# Side-chain swaps in a minibinder against a Verrucomicrobiota plasmid stabilization protein

The target is a plasmid stabilization protein from Verrucomicrobiota.

Target sequence: MKLVFQREALEEYRDAAAHIAESSAQNSQLFIQRVEAAIAYVLQHPDSNIRGRHGTLRRKVHRQSHWLVYRRLPSDPETIEIIAIAHERRGEEYWEARFRPMEPPATPLK

Starting minibinder sequence: MVQIVSKENLEKAVKLLEEFGAKVTAKPFKDDNGEPYYFVSAEFTEKQFEAFMSSPETEKYLGRPSPIKLLDGRYLLLIRNVKN

Predicted structure:
Amino acid sequence: MKLVFQREALEEYRDAAAHIAESSAQNSQLFIQRVEAAIAYVLQHPDSNIRGRHGTLRRKVHRQSHWLVYRRLPSDPETIEIIAIAHERRGEEYWEARFRPMEPPATPLK
Amino acid sequence: MVQIVSKENLEKAVKLLEEFGAKVTAKPFKDDNGEPYYFVSAEFTEKQFEAFMSSPETEKYLGRPSPIKLLDGRYLLLIRNVKN
Repeated sequence: MKLVFQREALEEYRDAAAHIAESSAQNSQLFIQRVEAAIAYVLQHPDSNIRGRHGTLRRKVHRQSHWLVYRRLPSDPETIEIIAIAHERRGEEYWEARFRPMEPPATPLK
Repeated sequence: MVQIVSKENLEKAVKLLEEFGAKVTAKPFKDDNGEPYYFVSAEFTEKQFEAFMSSPETEKYLGRPSPIKLLDGRYLLLIRNVKN
């Protein structure tokens, strides 16, 4: 299985790790390791997790307040698309805006 | 997915990332003992990443980078320094 991130999901992951690091570098490292473990599980068992809206699935990040939201990419089902690293206090639907056609970059490439 | 390097190698890696045209963002933080450390993100086009990975200096400071591929085709490295 191949892996890609939506940009918003990667930014969310980075920002969560950085936010946790403001109070504890150790807890930030644990968060990173546990998210990576959840991704590794999804790559090995892509259909075994909880089904959600829009053909998504989700897996709880172990001992964290986050869900890994993903799907098989419709254009290439051998690729897992990470849609969100969703904090449990957010609604399940906030990432629904992330289902849009692939677009060229909004700014010129340099 | 997050690479861990020495503080010295992080400083050299940032210069190298910028040399290859990556968009670099670095955020300083403090560890549990109050020692500073940094989260660095570097975003590349595919061509920039290929050139970066071909440089022998990349292996010297970053070893074998493990990038994250974005849906839009860009590559991103997440790097931080070790505490010690």

Every structure and every effect on binding described here is a computational prediction, not a measurement.

## Step 1: E43D and L76Y

In the starting binder, the first reference, Glu43 on strand 3 forms a salt bridge with target Arg7, and Leu76 on strand 5 rests against target Leu10. Were the binder to take on E43D and L76Y, the predicted result would be improved binding.

The shorter Asp43 keeps the salt bridge, while Tyr76 still covers target Leu10 and adds a hydrogen bond to target Arg14. A ring tipped with a hydroxyl plausibly suits a site where leucine adjoins arginine, although neither swap is tested alone. Both enter the reference.

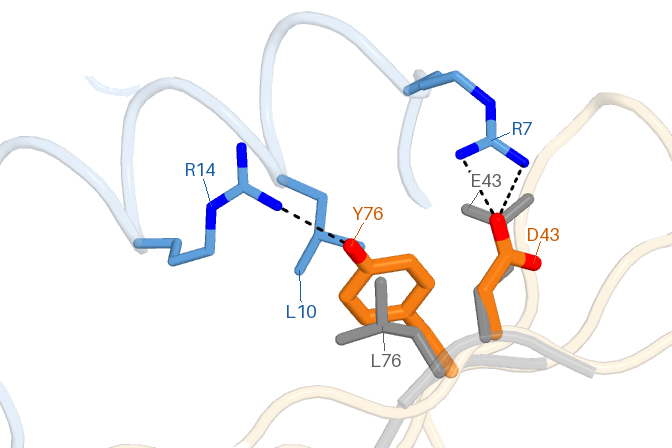
E43D and L76Y, with old side chains in gray, new ones in orange, and target Arg7, Leu10 and Arg14 in blue. Each close-up shows one of several predicted models, with close polar atoms joined by dashes; some don't hold up in repeat predictions, and the text doesn't count them.

## Step 2: L70M and D72E

Binder Leu70 on strand 4 sits against target Phe5, Arg7 and Leu10, and Asp72 in the following loop pairs with that arginine. In the event of L70M and D72E, affinity is expected to decrease.

Met70 loses target Phe5, and Glu72 finds no lasting partner. Hydrogen bonds from binder Leu71 to the target Phe5 backbone and from binder Tyr76 to target Arg14 also disappear. These losses apparently outweigh gains elsewhere, including a salt bridge from binder Lys27 to target Asp15. Neither swap is kept.

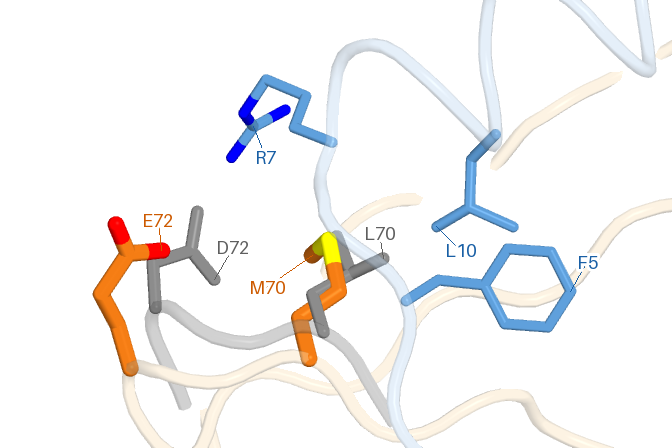
L70M and D72E beside target Phe5, Arg7 and Leu10.

## Step 3: K27G and L71M

Binder Lys27 on strand 2 grazes target Ala18 and Glu22. Binder Leu71, in a loop, touches target Gln6 and Leu73 and shares a backbone hydrogen bond with target Phe5. Relative to the reference, K27G with L71M makes the modelled interaction neither stronger nor weaker.

Met71 retains those contacts and also reaches target Val4 and Glu81, while Gly27 makes no persistent contact. Binder Met1 and Phe29 lose target Tyr13 and Ala21, respectively, so gains and losses may cancel. The reference stands.

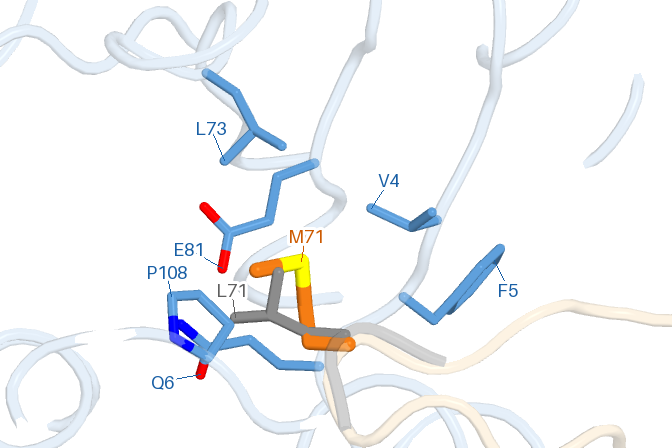
L71M among target Val4, Phe5, Gln6, Leu73 and Glu81.

## Step 4: V2A

Val2, in the binder's N-terminal loop, contacts target Tyr13 and Ile32, and its backbone hydrogen-bonds to target Glu36. Carrying V2A, the design is predicted to be a stronger binder than the reference.

Ala2 keeps target Ile32 and Glu36, although it and binder Met1 both give up target Tyr13. Binder Phe39 gains target Ala18. The contacts do not readily explain the improvement; removing a β-branched side chain may let the terminus settle more comfortably. V2A is carried forward.

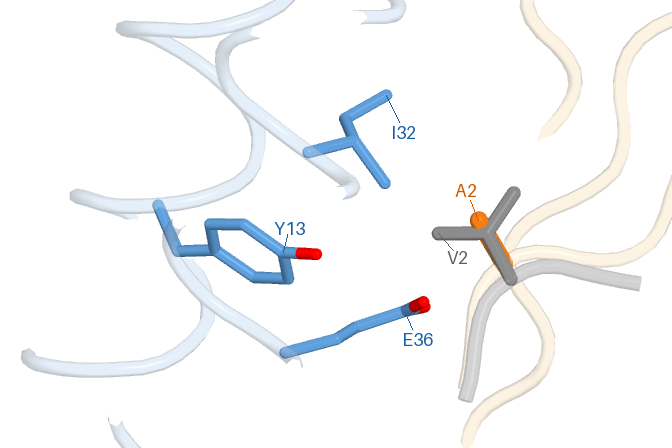
V2A with target Tyr13, Ile32 and Glu36.

## Step 5: F29I and L71D

Binder Phe29 on strand 2 lies over target Ala18, Ala21 and Glu22, while binder Leu71 meets target Gln6, Leu73 and the Phe5 backbone. Were the binder to adopt F29I and L71D, the computed result would be a large loss of binding.

Ile29 keeps the same partners. Asp71 preserves the backbone bond but loses target Leu73 and places a negative charge near target Glu81. Repulsion and lost hydrophobic contact are the likelier causes, though F29I may contribute. Both swaps are discarded.

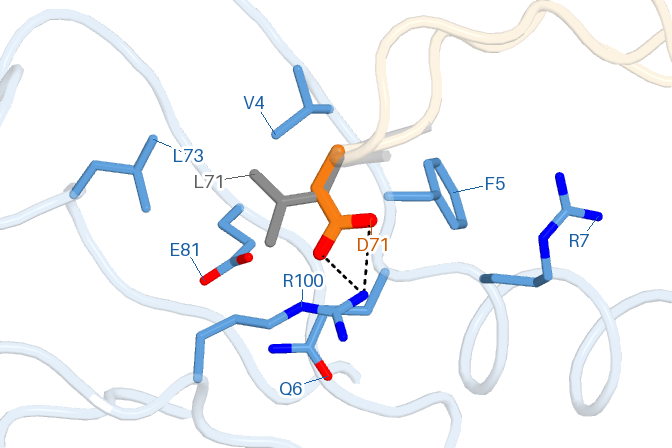
L71D among target Phe5, Gln6, Leu73 and Glu81.

## Step 6: K69M and Y76K

Binder Lys69 on strand 4 leans on target Val4 and pairs backbone to backbone with target Phe5. Binder Tyr76 engages target Leu10 and Arg14. With K69M and Y76K, affinity is expected to fall sharply.

The binder can no longer be placed reliably, so no new contacts can be read. Lys76 would replace an aromatic ring with a positive charge near target Arg14, a plausible penalty that cannot be separated from the effect of K69M. The reference is unchanged.

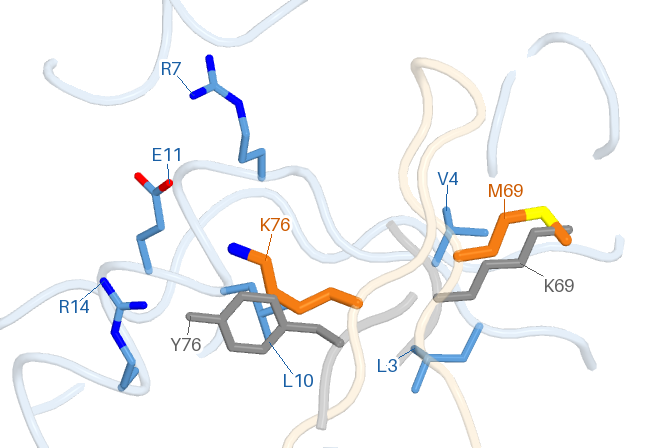
K69M and Y76K with target Val4, Arg7, Leu10 and Arg14.

## Step 7: F29L and F39H

Binder Phe29 covers target Ala18, Ala21 and Glu22, and binder Phe39 on strand 3 covers Ala17 and Ala18 of the same target helix. Relative to the reference, F29L with F39H makes the predicted interaction stronger.

Leu29 holds target Ala21 and Glu22, and His39 keeps both its alanines. Binder Lys27 now rests on target Ala18, and binder Asp32 hydrogen-bonds to the backbone of target Ala25 and Gln26. Smaller side chains may let the sheet approach this alanine-rich surface more closely. The credit belongs to the pair, and both join the reference.

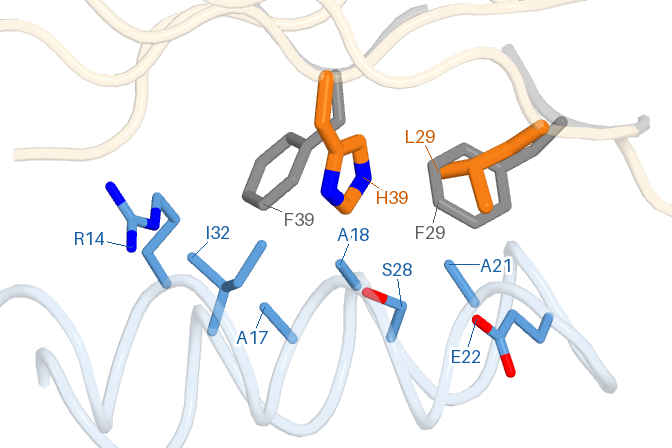
F29L and F39H facing target Ala17, Ala18, Ala21 and Glu22.

## Step 8: L70Y

Binder Leu70 lies where target Phe5, on a strand, meets the helix bearing target Arg7 and Leu10. Carrying L70Y, the design is predicted to be a far weaker binder than the reference.

No dependable bound arrangement emerges. The rigid tyrosine ring is probably too large for this space and may disturb the backbone pairing made by the flanking binder residues, Lys69 and Leu71. Leucine stays.

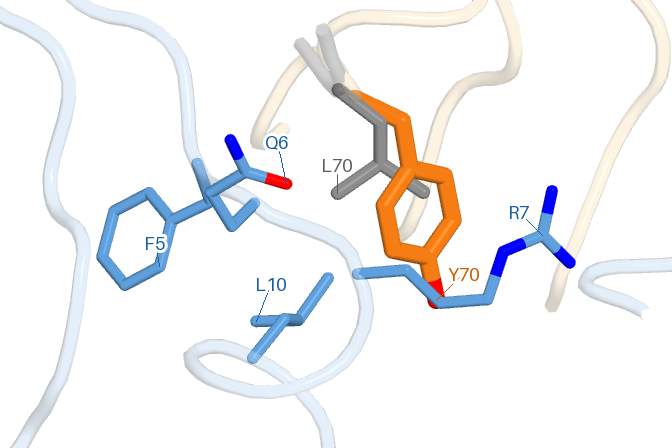
L70Y beside target Phe5, Gln6, Arg7 and Leu10.

## Step 9: D43Y and D72E

Binder Asp43 and Asp72 each form a salt bridge with target Arg7. Were the binder to take on D43Y and D72E, the predicted result would be essentially no change in binding.

Both bridges go, with Glu72 only brushing the arginine. Tyr43 instead contacts target Leu10 and takes over the hydrogen bond to target Arg14 from binder Tyr76, while binder Leu78 loses target Tyr13 and Arg14. The new tyrosine contacts may offset these losses. Neither swap is retained.

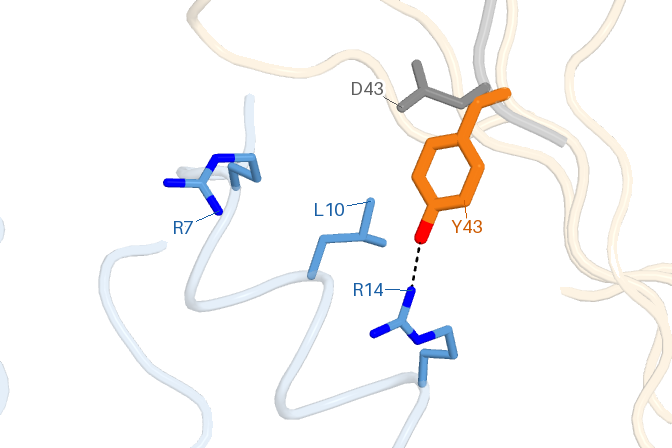
D43Y with target Arg7, Leu10 and Arg14.

## Step 10: K30Y and D72E

Binder Lys30 on strand 2 is in marginal contact with target Ala21 and Ala25, and binder Asp72 pairs with target Arg7. In the event of K30Y and D72E, computed affinity stays about level.

Tyr30 remains just as peripheral, and here Glu72 keeps the salt bridge, although binder Ala2 slips off target Ile32. The swaps seem to offer the target little that is new, and the reference stands.

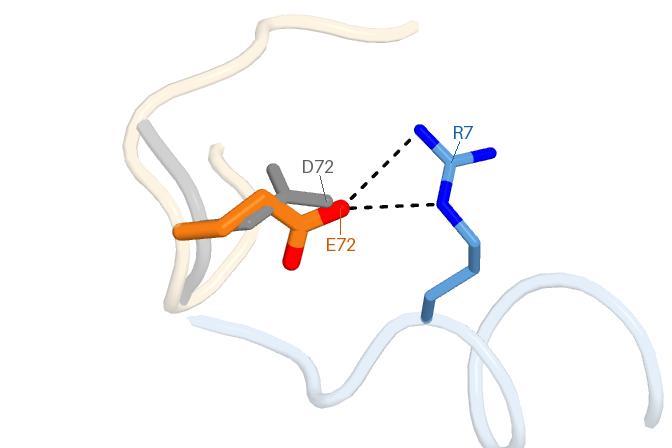
D72E next to target Arg7.

## Step 11: L70Y and D72E

Binder Leu70 contacts target Phe5, Arg7 and Leu10, while binder Asp72 offsets the charge of that arginine. Relative to the reference, L70Y with D72E makes the modelled interaction much weaker.

The complex is too uncertain to assign contacts. Since L70Y alone does the same in step 8, the tyrosine is probably sufficient, and a longer acid at position 72 does not rescue it. Both swaps are dropped.

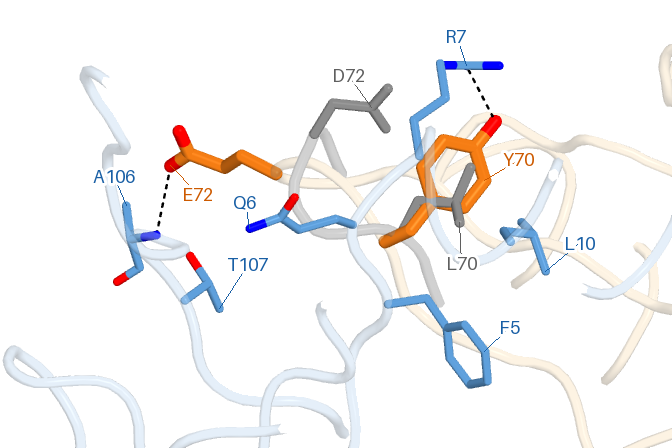
L70Y and D72E near target Phe5, Gln6, Arg7 and Leu10.

## Step 12: L70D

Binder Leu70 touches the positively charged target Arg7 as well as the nonpolar target Phe5 and Leu10. Carrying L70D, the design is expected to bind far more weakly than the reference.

The binder has no well-defined position on the target. Aspartate is smaller than leucine, so crowding is an unlikely cause. Burying a carboxylate against hydrophobic side chains probably costs more than the nearby arginine can repay. The swap is not kept.

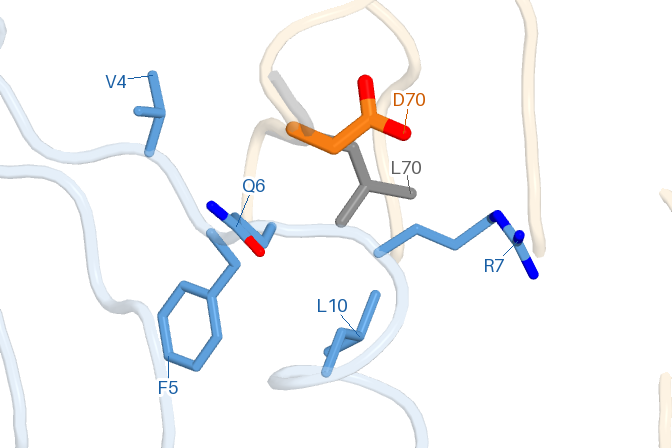
L70D among target Val4, Phe5, Gln6, Arg7 and Leu10.

## Step 13: L70V and R80F

Binder Leu70 spans target Phe5, Arg7 and Leu10. Binder Arg80 on strand 5 hydrogen-bonds to target Gln29 and lies against target Ile32. Were the binder to adopt L70V and R80F, the predicted result would be a loss of binding.

Val70 reaches only target Arg7, and Phe80 touches target Gln29 and Ile32 without the hydrogen bond. Binder Asp32 and Tyr76 also lose their bonds to target Gln26 and Arg14, respectively. Valine appears too short to fill the site, though either swap could be responsible. The reference is unchanged.

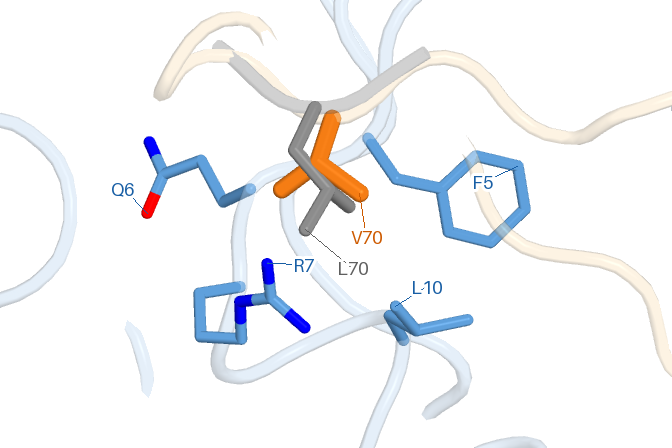
L70V with target Phe5, Gln6, Arg7 and Leu10.

## Step 14: D31P and S41L

Binder Asp31 on strand 2 skims target Ala25, and binder Ser41 on strand 3 only just reaches target Arg14. In the event of D31P and S41L, affinity is predicted to drop steeply.

There is no trustworthy bound structure to explain the result. Proline removes a backbone amide hydrogen and may distort the strand, while leucine may crowd target Arg14 where serine fits. Neither swap goes forward.

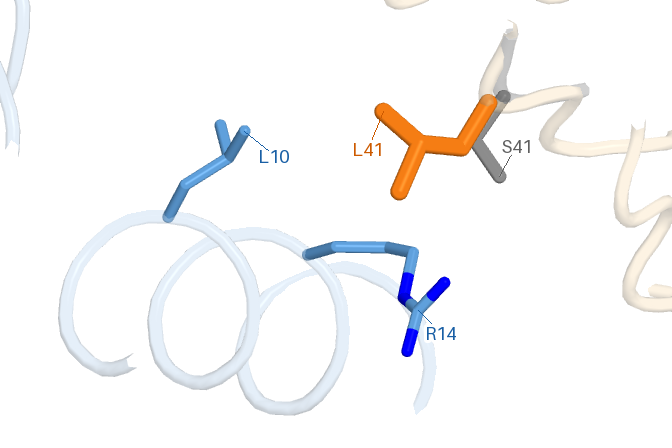
S41L beside target Leu10 and Arg14.

## Step 15: L70F and D72E

Binder Leu70 nestles among target Phe5, Arg7 and Leu10, next to the salt bridge from binder Asp72 to that arginine. Relative to the reference, L70F with D72E makes the computed interaction far weaker.

The binding geometry is unresolved. D72E is tolerated in steps 9 and 10, which points to Phe70. Phenylalanine lacks the tyrosine hydroxyl, so the ring itself is probably what fits poorly. Both swaps are set aside.

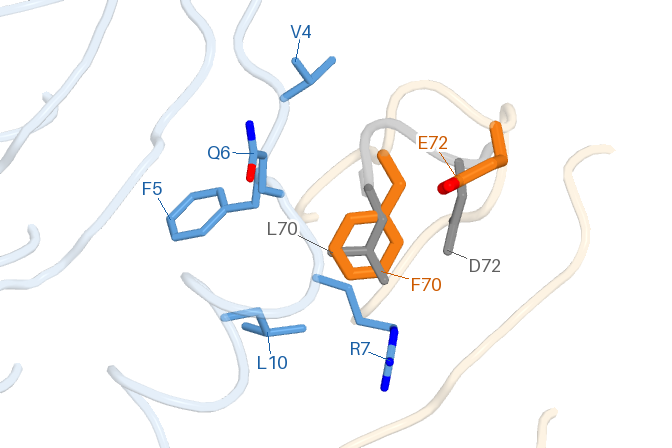
L70F and D72E with target Phe5, Gln6, Arg7 and Leu10.

## Step 16: A2L

Binder Ala2 touches target Ile32 and hydrogen-bonds through its backbone to target Glu36. Carrying A2L, the design is predicted to bind about as well as the reference.

Leu2 keeps both contacts, while binder Arg80 loses target Ile32. Because leucine matches alanine, the gain in step 4 is unlikely to reflect small size alone and may come from avoiding β-branching. Alanine remains.

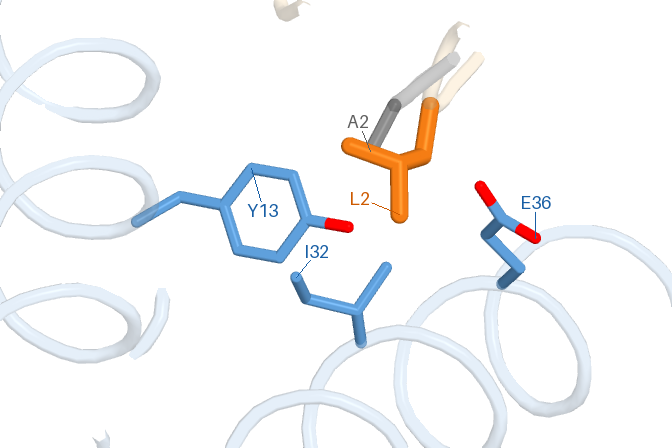
A2L near target Tyr13, Ile32 and Glu36.

## Step 17: Y37Q and R74D

Binder Tyr37 on strand 3 rests on target Ala25, and binder Arg74 on strand 5 sits near the like charge of target Arg7. Were the binder to take on Y37Q and R74D, the expected result would be a large loss of binding.

Asp74 does form a salt bridge with target Arg7, but Gln37 scarcely reaches target Ala25. Binder Lys27 loses target Ala18 and Glu22, and binder Asp32 loses its bond to the target Ala25 backbone. The tyrosine may brace this end of the interface, although a cost from adding another acid near binder Asp72 is also possible. Neither swap is kept.

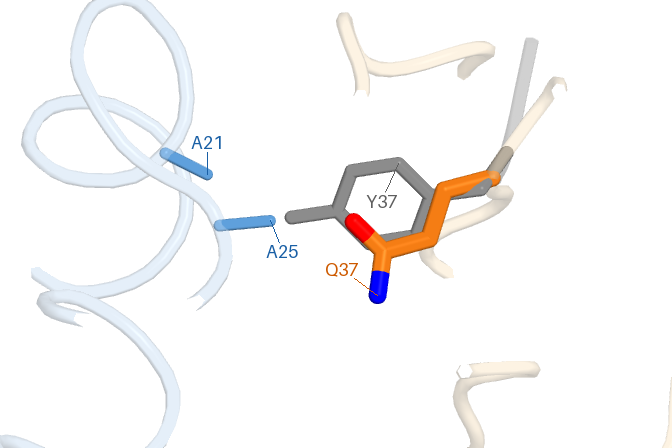
Y37Q facing target Ala21 and Ala25.

## Step 18: I68D

Binder Ile68 on strand 4 presses against target Phe5 and Leu10. In the event of I68D, predicted affinity decreases greatly.

Asp68 stays against the same residues, so a charge now occupies a hydrophobic patch, probably at a high cost in lost hydration. Farther away, binder Lys27 loses its salt bridge with target Glu22, and binder Asp32 its bond to the target Gln26 backbone. Isoleucine stays.

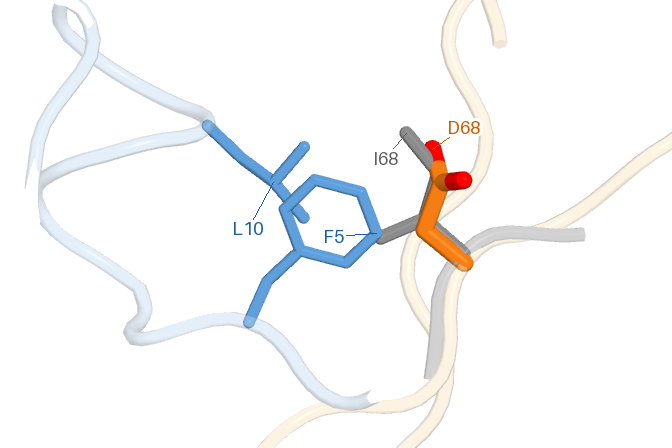
I68D against target Phe5 and Leu10.

## The final design and the target's preferences

The best design overall is the reference from step 7. It carries V2A, F29L, F39H, E43D and L76Y and is predicted to bind far better than the starting binder.

Final sequence: MAQIVSKENLEKAVKLLEEFGAKVTAKPLKDDNGEPYYHVSADFTEKQFEAFMSSPETEKYLGRPSPIKLLDGRYYLLIRNVKN

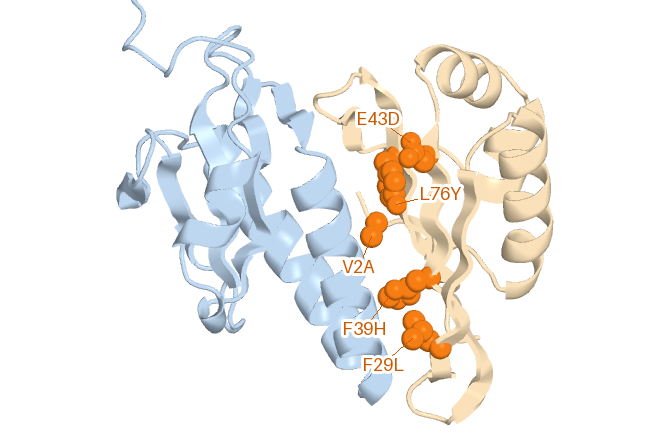
The whole final complex, with the target in pale blue, the binder in pale orange and the side chains that differ from the start as orange spheres.

The predictions favor an aliphatic anchor, binder Ile68 and Leu70, against target Phe5 and Leu10, with binder Lys69 and Leu71 bonding to the Phe5 backbone. No variant with methionine, valine, aspartate or an aromatic ring at position 70 matches leucine. Position 71 appears to accept leucine or methionine.

Along the target helix, the favored binder offers Asp43 and Asp72 to target Arg7, although other contacts seem able to replace those salt bridges. Binder Tyr76 links target Leu10 and Arg14, and binder Leu78 covers target Tyr13 and Arg14. Over the target's alanines, binder Leu29 and His39 together are preferred to two phenylalanines, with binder Tyr37 and Asp32 holding the region around target Ala25. Binder position 2 suits alanine or leucine.

The predictions argue most clearly against aspartate at binder position 68 or 70 and aromatic bulk at 70. Paired swaps also suggest avoiding an acid at 71, lysine at 76, and the combinations D31P with S41L and Y37Q with R74D.